Side-chain replacements in a nanobody against NXNL2

The target is human nucleoredoxin-like protein 2 (NXNL2): MVDILGERHLVTCKGATVEAEAALQNKVVALYFAAARCAPSRDFTPLLCDFYTALVAEARRPAPFEVVFVSADGSSQEMLDFMRELHGAWLALPFHDPYRHELRKRYNVTAIPKLVIVKQNGEVITNKGRKQIRERGLACFQDWVEAADIFQNFSV

The starting nanobody, numbered sequentially along its chain, is: QLQLVESGGGLVQPGGSLRLSCEASGFEFSDYAMGWYRQAPGKQRELVAFITSGGSTNYADSVKGRFTISRDNAKNTVYLQMNSLRPEDTAIYYCAAGEYTIEWDSGSYEVTYDYWGKGTPVTVSS

The two are predicted to dock like this:
Amino acid sequence: MVDILGERHLVTCKGATVEAEAALQNKVVALYFAAARCAPSRDFTPLLCDFYTALVAEARRPAPFEVVFVSADGSSQEMLDFMRELHGAWLALPFHDPYRHELRKRYNVTAIPKLVIVKQNGEVITNKGRKQIRERGLACFQDWVEAADIFQNFSV
Amino acid sequence: QLQLVESGGGLVQPGGSLRLSCEASGFEFSDYAMGWYRQAPGKQRELVAFITSGGSTNYADSVKGRFTISRDNAKNTVYLQMNSLRPEDTAIYYCAAGEYTIEWDSGSYEVTYDYWGKGTPVTVSS
């Protein structure tokens, strides 16, 4: 993810900081634009959590997949409360990182929730990740990983 | 590939009632916003009611208090209960499914409908 996240740090819901390059290399990355007070974001987040959990957190061989939450919340506390309440064990840009706004502009995100699936170089695999998960469930990840040219054994 | 099939339309006298159903197949229904639209002869298609995936509802002013939208996620079905029908309610009624979003800058709600049914005709006449 050198092209879009470079030397940035990401955070977990417990406040741990990780380096983006180390956490995201050789993975399909989903950029998740959402907010705690957005009703449709709150409706979709549990579905994304189930998807992530099945692919990564509870899989015998975890899929090469990571979610980066890009918050549209009005405060750091709202963001963290949202992550603790509904999110899976994925990562987020820190609330105070102004790059949240640059990613919104780069991917032309005008409405939330939005799930943008990207390659390692930041190229869009699909900007309809929400619809694909809703309509095809776990099967859609096979298309994403093929498009990303990632060849790693994992459980589906 | 989502398919929407409406049913329950027909001929009814003014003051009567009808219940429209729309059954969805081919995807997970519970994550969609669902809407009923109608188109009378010579008029544009207009919103009647919609219901979000979370169950919140919205109605056109012309039908408030007379029509009720509801959904049964276990049966993948959305309903429109139409009471106190008037001749002005005569139209083809369409079911639609789509995504409910919030515009980032304005905070305004919007629904983008990806799928439409073929419609069920409703005629309110003596």

Every structure and binding outcome here comes from computation rather than experiment.

Following Phe27Tyr in CDR1, the nanobody is predicted to bind far more weakly than the starting design. Phe27 rests against target Glu135, on a helix. Tyrosine adds only a hydroxyl, but the variant cannot be placed reliably on the target, so no contacts explain the loss. Phe27 stays.

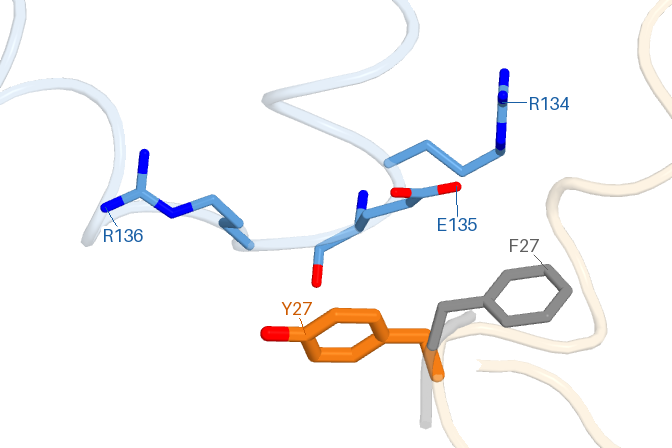
Phe27Tyr, with the old side chain in gray, the new one in orange, and target Arg134, Glu135 and Arg136 in blue. In every panel, a dashed line is a polar contact in that particular model; only those that persist from model to model count as bonds in the text.

Modelled binding after Glu28Thr/Thr112Tyr moves sharply downward from the starting design. Binder Glu28 only grazes target Arg134, and binder Thr112, in CDR3, has no lasting contact. The new complex is too uncertain to reveal which replacement does the harm, and both are dropped.

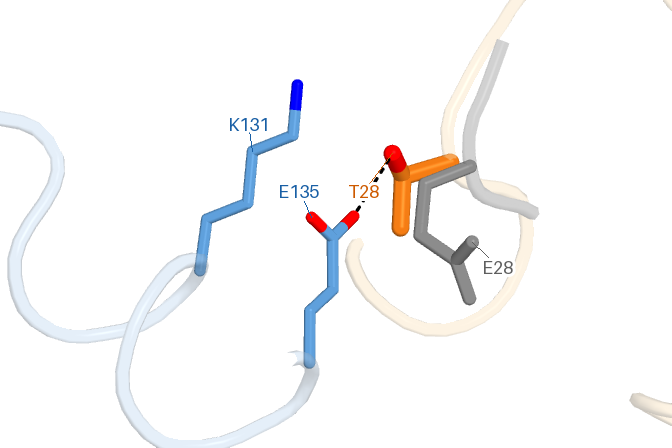
Glu28Thr near target Lys131 and Glu135, with the old binder laid onto the new pose.

Against the target, the Tyr109Trp variant is predicted to perform better than the starting design. Neither ring at this CDR3 position touches the target consistently, so the contacts leave the gain unexplained. This becomes the best design so far.

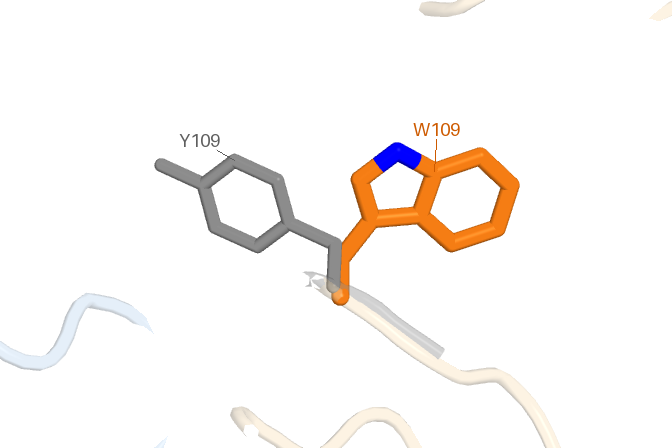
Tyr109Trp, with no target residue close enough to be drawn.

If Glu28Thr/Phe50Tyr/Trp109Tyr is made, binding is expected to be far poorer than for the best design so far. None of the three outgoing residues has a steady target partner, and the variant has no dependable binding geometry. Undoing Trp109 may contribute, but the effects cannot be separated. Nothing is kept.

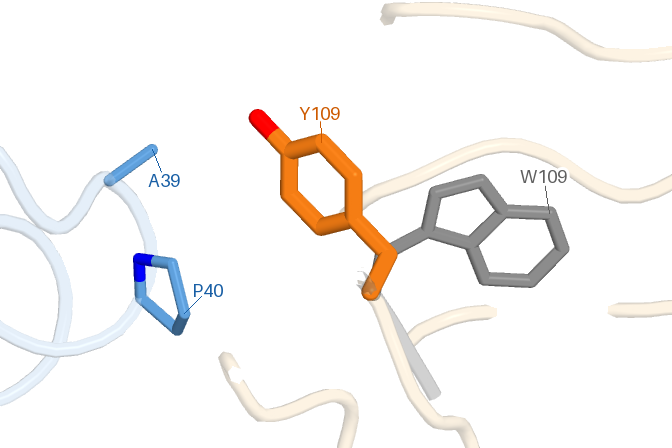
Trp109Tyr beside target Ala39 and Pro40.

As a variant of the best design so far, Glu28Thr/Trp104Tyr/Trp109Tyr is a weaker predicted binder and is set aside. In CDR3, Trp104 nestles among target Phe33, Ala72, Arg104, Val109 and Ile112. Tyrosine keeps the backbone hydrogen bond to target Thr110 but no longer reaches Phe33, Val109 or Ile112 of that pocket. Poorer filling by the smaller ring may outweigh two additions: Thr28 hydrogen-bonds to the backbone of target Arg134, and Tyr109 meets target Pro40.

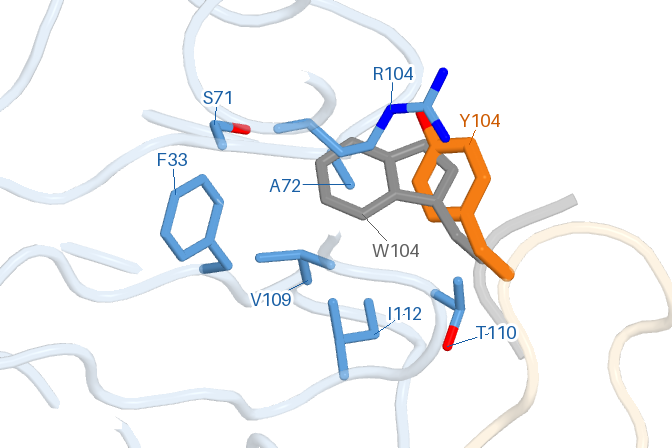
Trp104Tyr among target Phe33, Ala72, Arg104, Val109, Thr110 and Ile112.

The modelled interaction of the Ser30Arg/Ser53Tyr/Ile102Met variant gains strength over the best design so far, and all three replacements are carried forward. In CDR1, Ser30 hardly reaches target Arg134, whereas the long, positive Arg30 lies against target Leu47 and forms a salt bridge with target Asp50. Tyr53 in CDR2, like the serine, only brushes target Asp43. Met102 preserves isoleucine's packing against target Cys38 and Pro40 and its backbone hydrogen bond to target Ile112. The new salt bridge is a plausible contributor, though it is not tested alone.

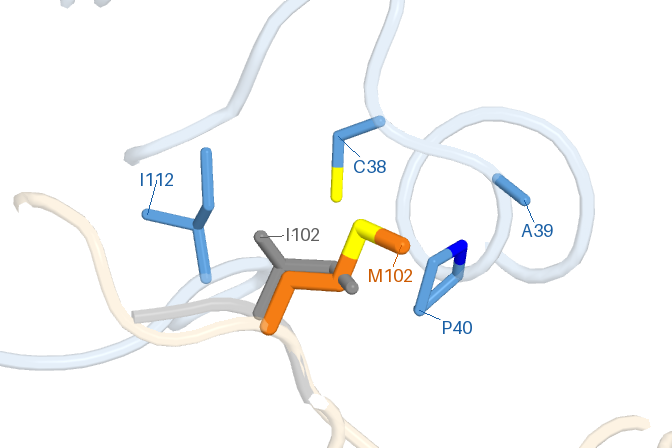
Ile102Met beside target Cys38, Ala39, Pro40 and Ile112.

Following Glu103Val, the nanobody is predicted to bind about as strongly as before. Either side chain merely skims target Thr110 and Ala111, suggesting that charge matters little here. Elsewhere, binder Trp104 gains packing against target Thr110, while Tyr32 loses its hydrogen bond to target Glu135 and Asp105 its salt bridge to target Arg104. The replacement is not adopted.

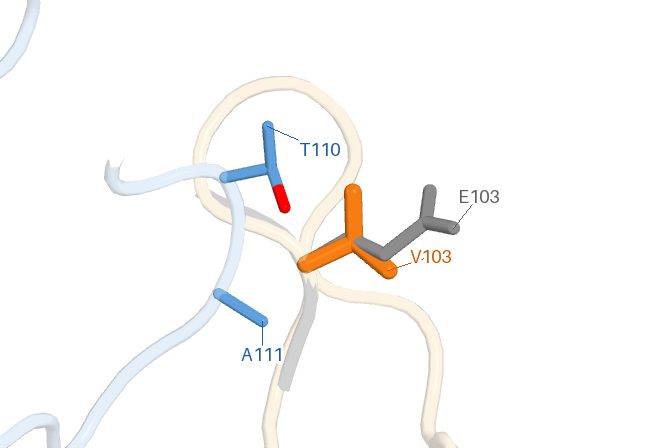
Glu103Val beside target Thr110 and Ala111.

Computed binding after Trp104Asp/Trp109Tyr falls far below that of the best design so far, and the pair is discarded. Asp104 forms a salt bridge with target Arg104 and still touches target Ile112, but gives up the other pocket contacts and the backbone bond to target Thr110. Binder Asp105 also loses its own bridge to that arginine. Both rings at binder position 109 contact target Pro40, so the likelier cause is a small, charged group in a largely hydrophobic pocket.

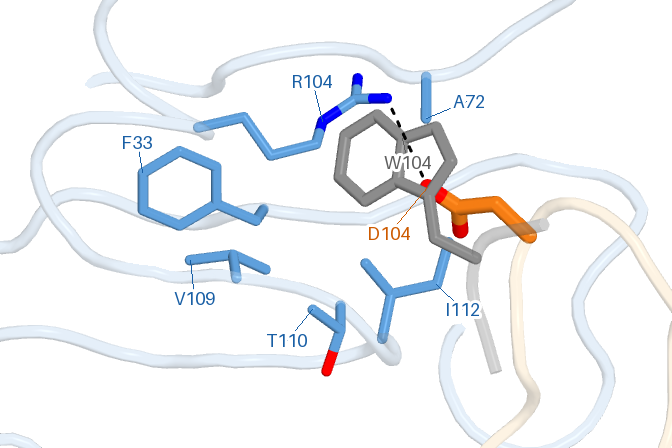
Trp104Asp among target Phe33, Ala72, Arg104, Val109, Thr110 and Ile112.

The Ser56Arg variant is predicted to perform on par with the best design so far, which stands. Serine at this CDR2 position has no stable contact, and arginine only just reaches target Ala39, which offers no charge to pair with. Other shifts may cancel: Met102 takes over from Thr101 in packing against target Ile112, and Tyr100 lets go of target Asp43 as Asp31 meets target Arg130.

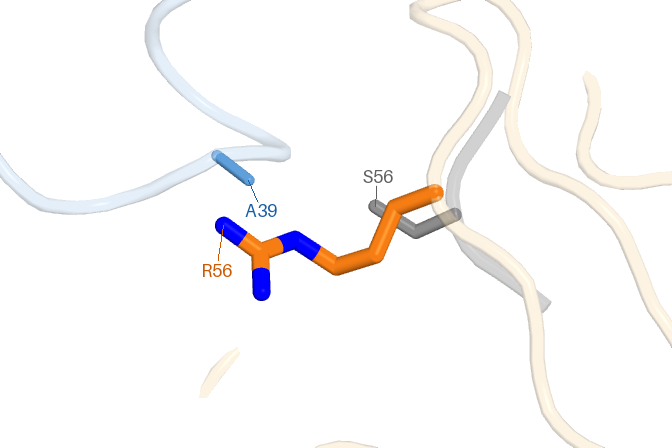
Ser56Arg beside target Ala39.

If Glu28Asn/Ser56Arg/Trp109Tyr is made, binding is expected to be comparable, so the best design so far is unchanged. Asn28 loses glutamate's faint touch on target Arg134, and Arg56 grazes target Ala39. Tyr109 covers target Ala39 and Pro40, where tryptophan meets only the proline. With Tyr100 again releasing target Asp43, the extra packing brings no evident net benefit.

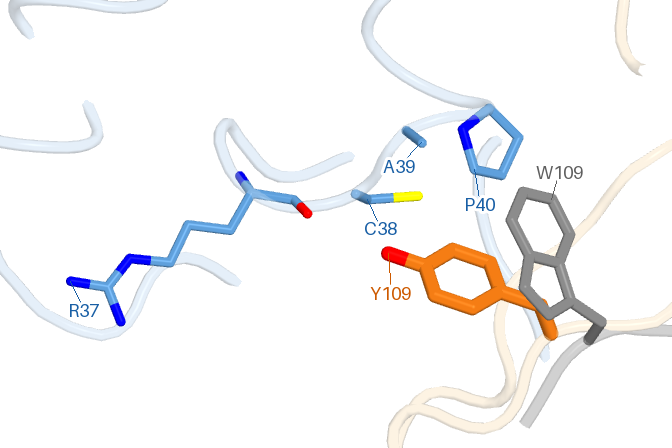
Trp109Tyr near target Arg37, Cys38, Ala39 and Pro40.

Ser56Arg/Asp105Pro/Trp109Tyr is a slightly stronger predicted binder and becomes the best design so far. Arg56 now settles against target Ala39, and Tyr109 spans target Ala39 and Pro40. Pro105 gives up aspartate's salt bridge to target Arg104 and makes no steady contact itself. Proline restricts the backbone and might steady CDR3 beside Trp104, though the gain belongs to the three replacements together.

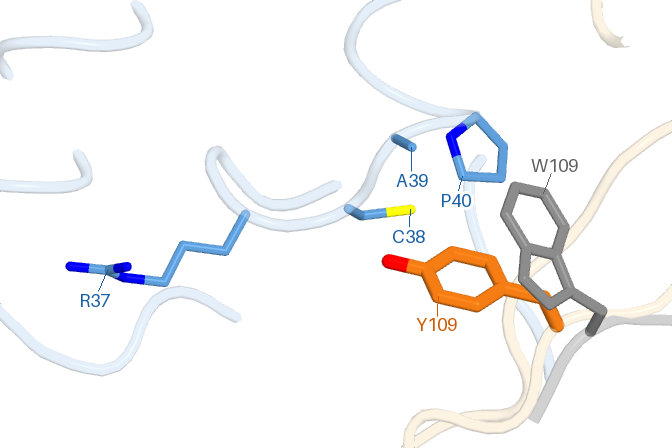
Trp109Tyr alongside target Arg37, Cys38, Ala39 and Pro40.

The modelled interaction of the Glu28Thr/Arg30Ser/Pro105Asp variant loses a little strength against the best design so far, and the set is not kept. Ser30 still touches target Leu47 but cannot form a salt bridge with target Asp50. Asp105 regains its bridge to target Arg104, and Thr28 brushes target Arg134. This exchange suggests that salt bridges at different sites are not equally valuable.

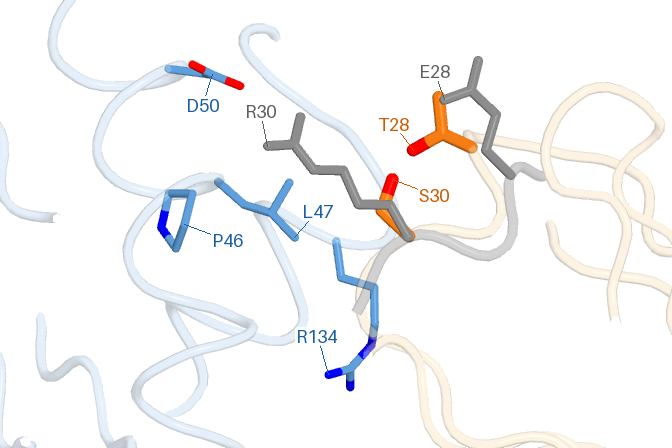
Arg30Ser and Glu28Thr with target Pro46, Leu47, Asp50 and Arg134.

Following Tyr32Asp/Tyr100Met/Met102Gln/Tyr115Lys, the nanobody is predicted to bind more weakly, and all four are dropped. Asp32 trades a hydrogen bond to target Glu135 for a salt bridge with target Arg134, while Lys115 loses contact with that glutamate despite its opposite charge. Met100 and Gln102 retain their backbone hydrogen bonds, but the former leaves target Ala39, and the polar glutamine no longer packs against target Cys38 and Ile112. Arg30 also disengages from target Leu47 and Asp50. Any of these losses could matter.

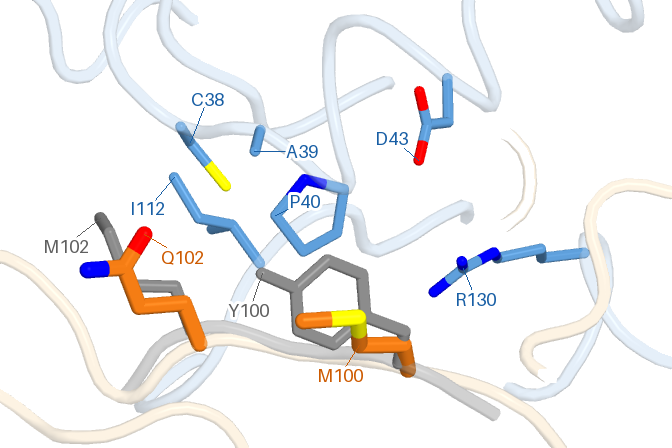
Met102Gln and Tyr100Met with target Cys38, Ala39, Pro40, Asp43, Ile112 and Arg130.

Computed binding after Glu28Thr/Glu103Val/Tyr113Phe moves neither clearly up nor down, leaving the best design so far in place. Binder positions 28 and 113 have no lasting contact before or after, and position 103 still skims target Thr110 and Ala111. A close approach of like charges, binder Asp114 and target Glu135, disappears without apparent reward.

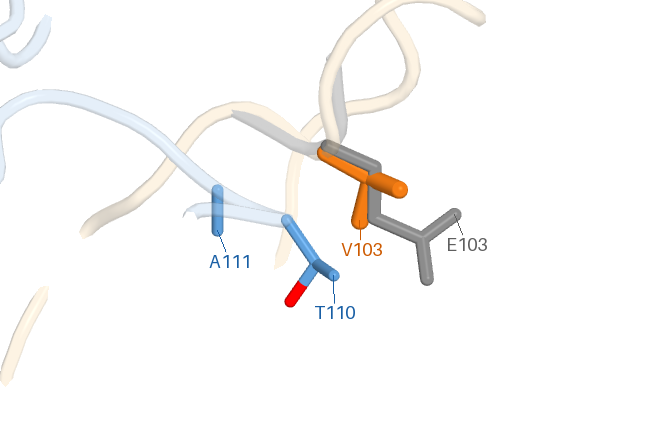
Glu103Val next to target Thr110 and Ala111.

The Asp31Tyr/Tyr32Asp/Arg56Met variant is predicted to perform far worse than the best design so far and is rejected. Asp31 forms salt bridges with target Arg130 and Arg134. Neutral Tyr31 forfeits both, although it adds packing against target Leu47 and a hydrogen bond to the backbone of target Arg134. Asp32 bridges only to the latter arginine, Met56 loses target Ala39, and Arg30 again parts from target Asp50. The exact placement of negative charge in CDR1 may therefore matter.

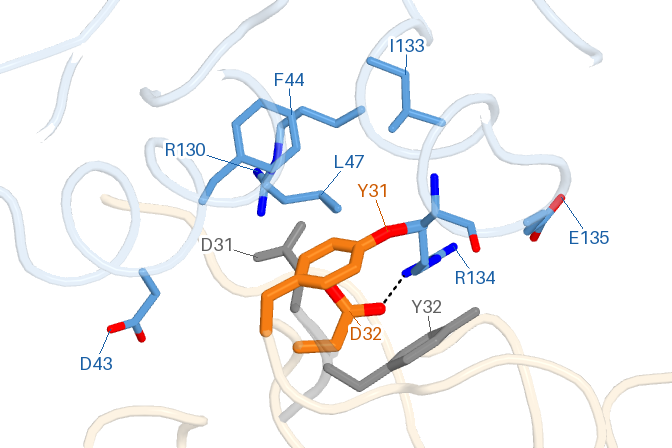
Asp31Tyr and Tyr32Asp with target Phe44, Leu47, Arg130, Arg134 and Glu135.

If Phe27Gly/Glu28Thr/Glu103Val/Tyr113Phe/Tyr115Val is made, binding is expected to be slightly better than for the best design so far, and all five are kept. Binder positions 27, 28 and 113 lack steady contacts in either form, and position 103 remains marginal. Val115 gives up tyrosine's packing and hydrogen bond with target Glu135, and Tyr32 loses its bond to the same residue. The contacts do not account for the small gain.

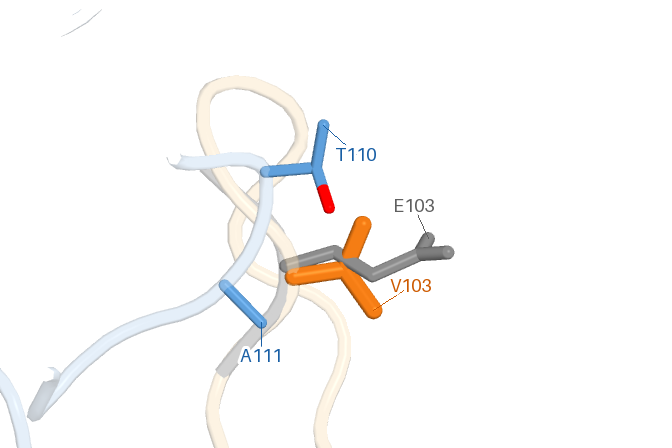
Glu103Val near target Thr110 and Ala111.

This last variant is the best overall, with a confidently modelled interface and far better predicted binding than the start: QLQLVESGGGLVQPGGSLRLSCEASGGTFRDYAMGWYRQAPGKQRELVAFITYGGRTNYADSVKGRFTISRDNAKNTVYLQMNSLRPEDTAIYYCAAGEYTMVWPSGSYEVTFDVWGKGTPVTVSS

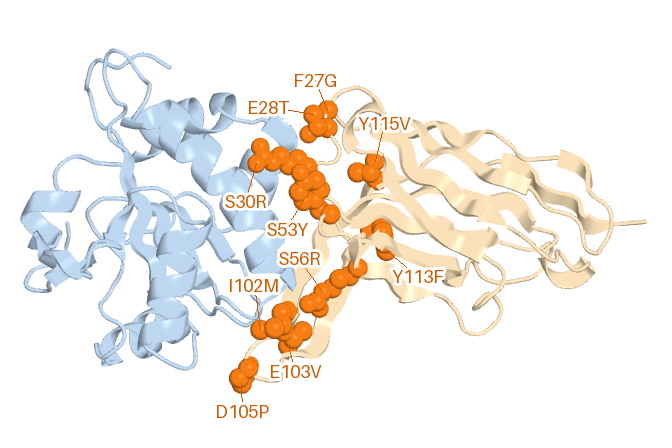
The final complex, with the target in pale blue, the binder in pale orange and side chains that differ from the start as orange spheres.

For this target, the predictions favor a CDR3 with tryptophan at position 104, beside target Ala72 and Arg104, and a hydrophobic residue such as methionine at 102, against target Cys38 and Ile112. The backbones of binder residues 100, 102 and 104 hydrogen-bond to target Arg130, Ile112 and Thr110, respectively. Aromatic rings at binder positions 100 and 109 cover target Ala39 and Pro40, while CDR2 rests on target Ala39 and Asp43.

They also favor matching charges along the target's helices: binder Arg30 for target Asp50, and binder Asp31 and Glu99 for target Arg130 and Arg134. Hydrogen bonds to target Glu135 and the salt bridge to target Arg104 appear dispensable. The predictions argue against tyrosine at binder position 27 and, on the evidence of combined replacements, against shrinking or charging 104, making 102 polar, or moving the acid from 31 to 32.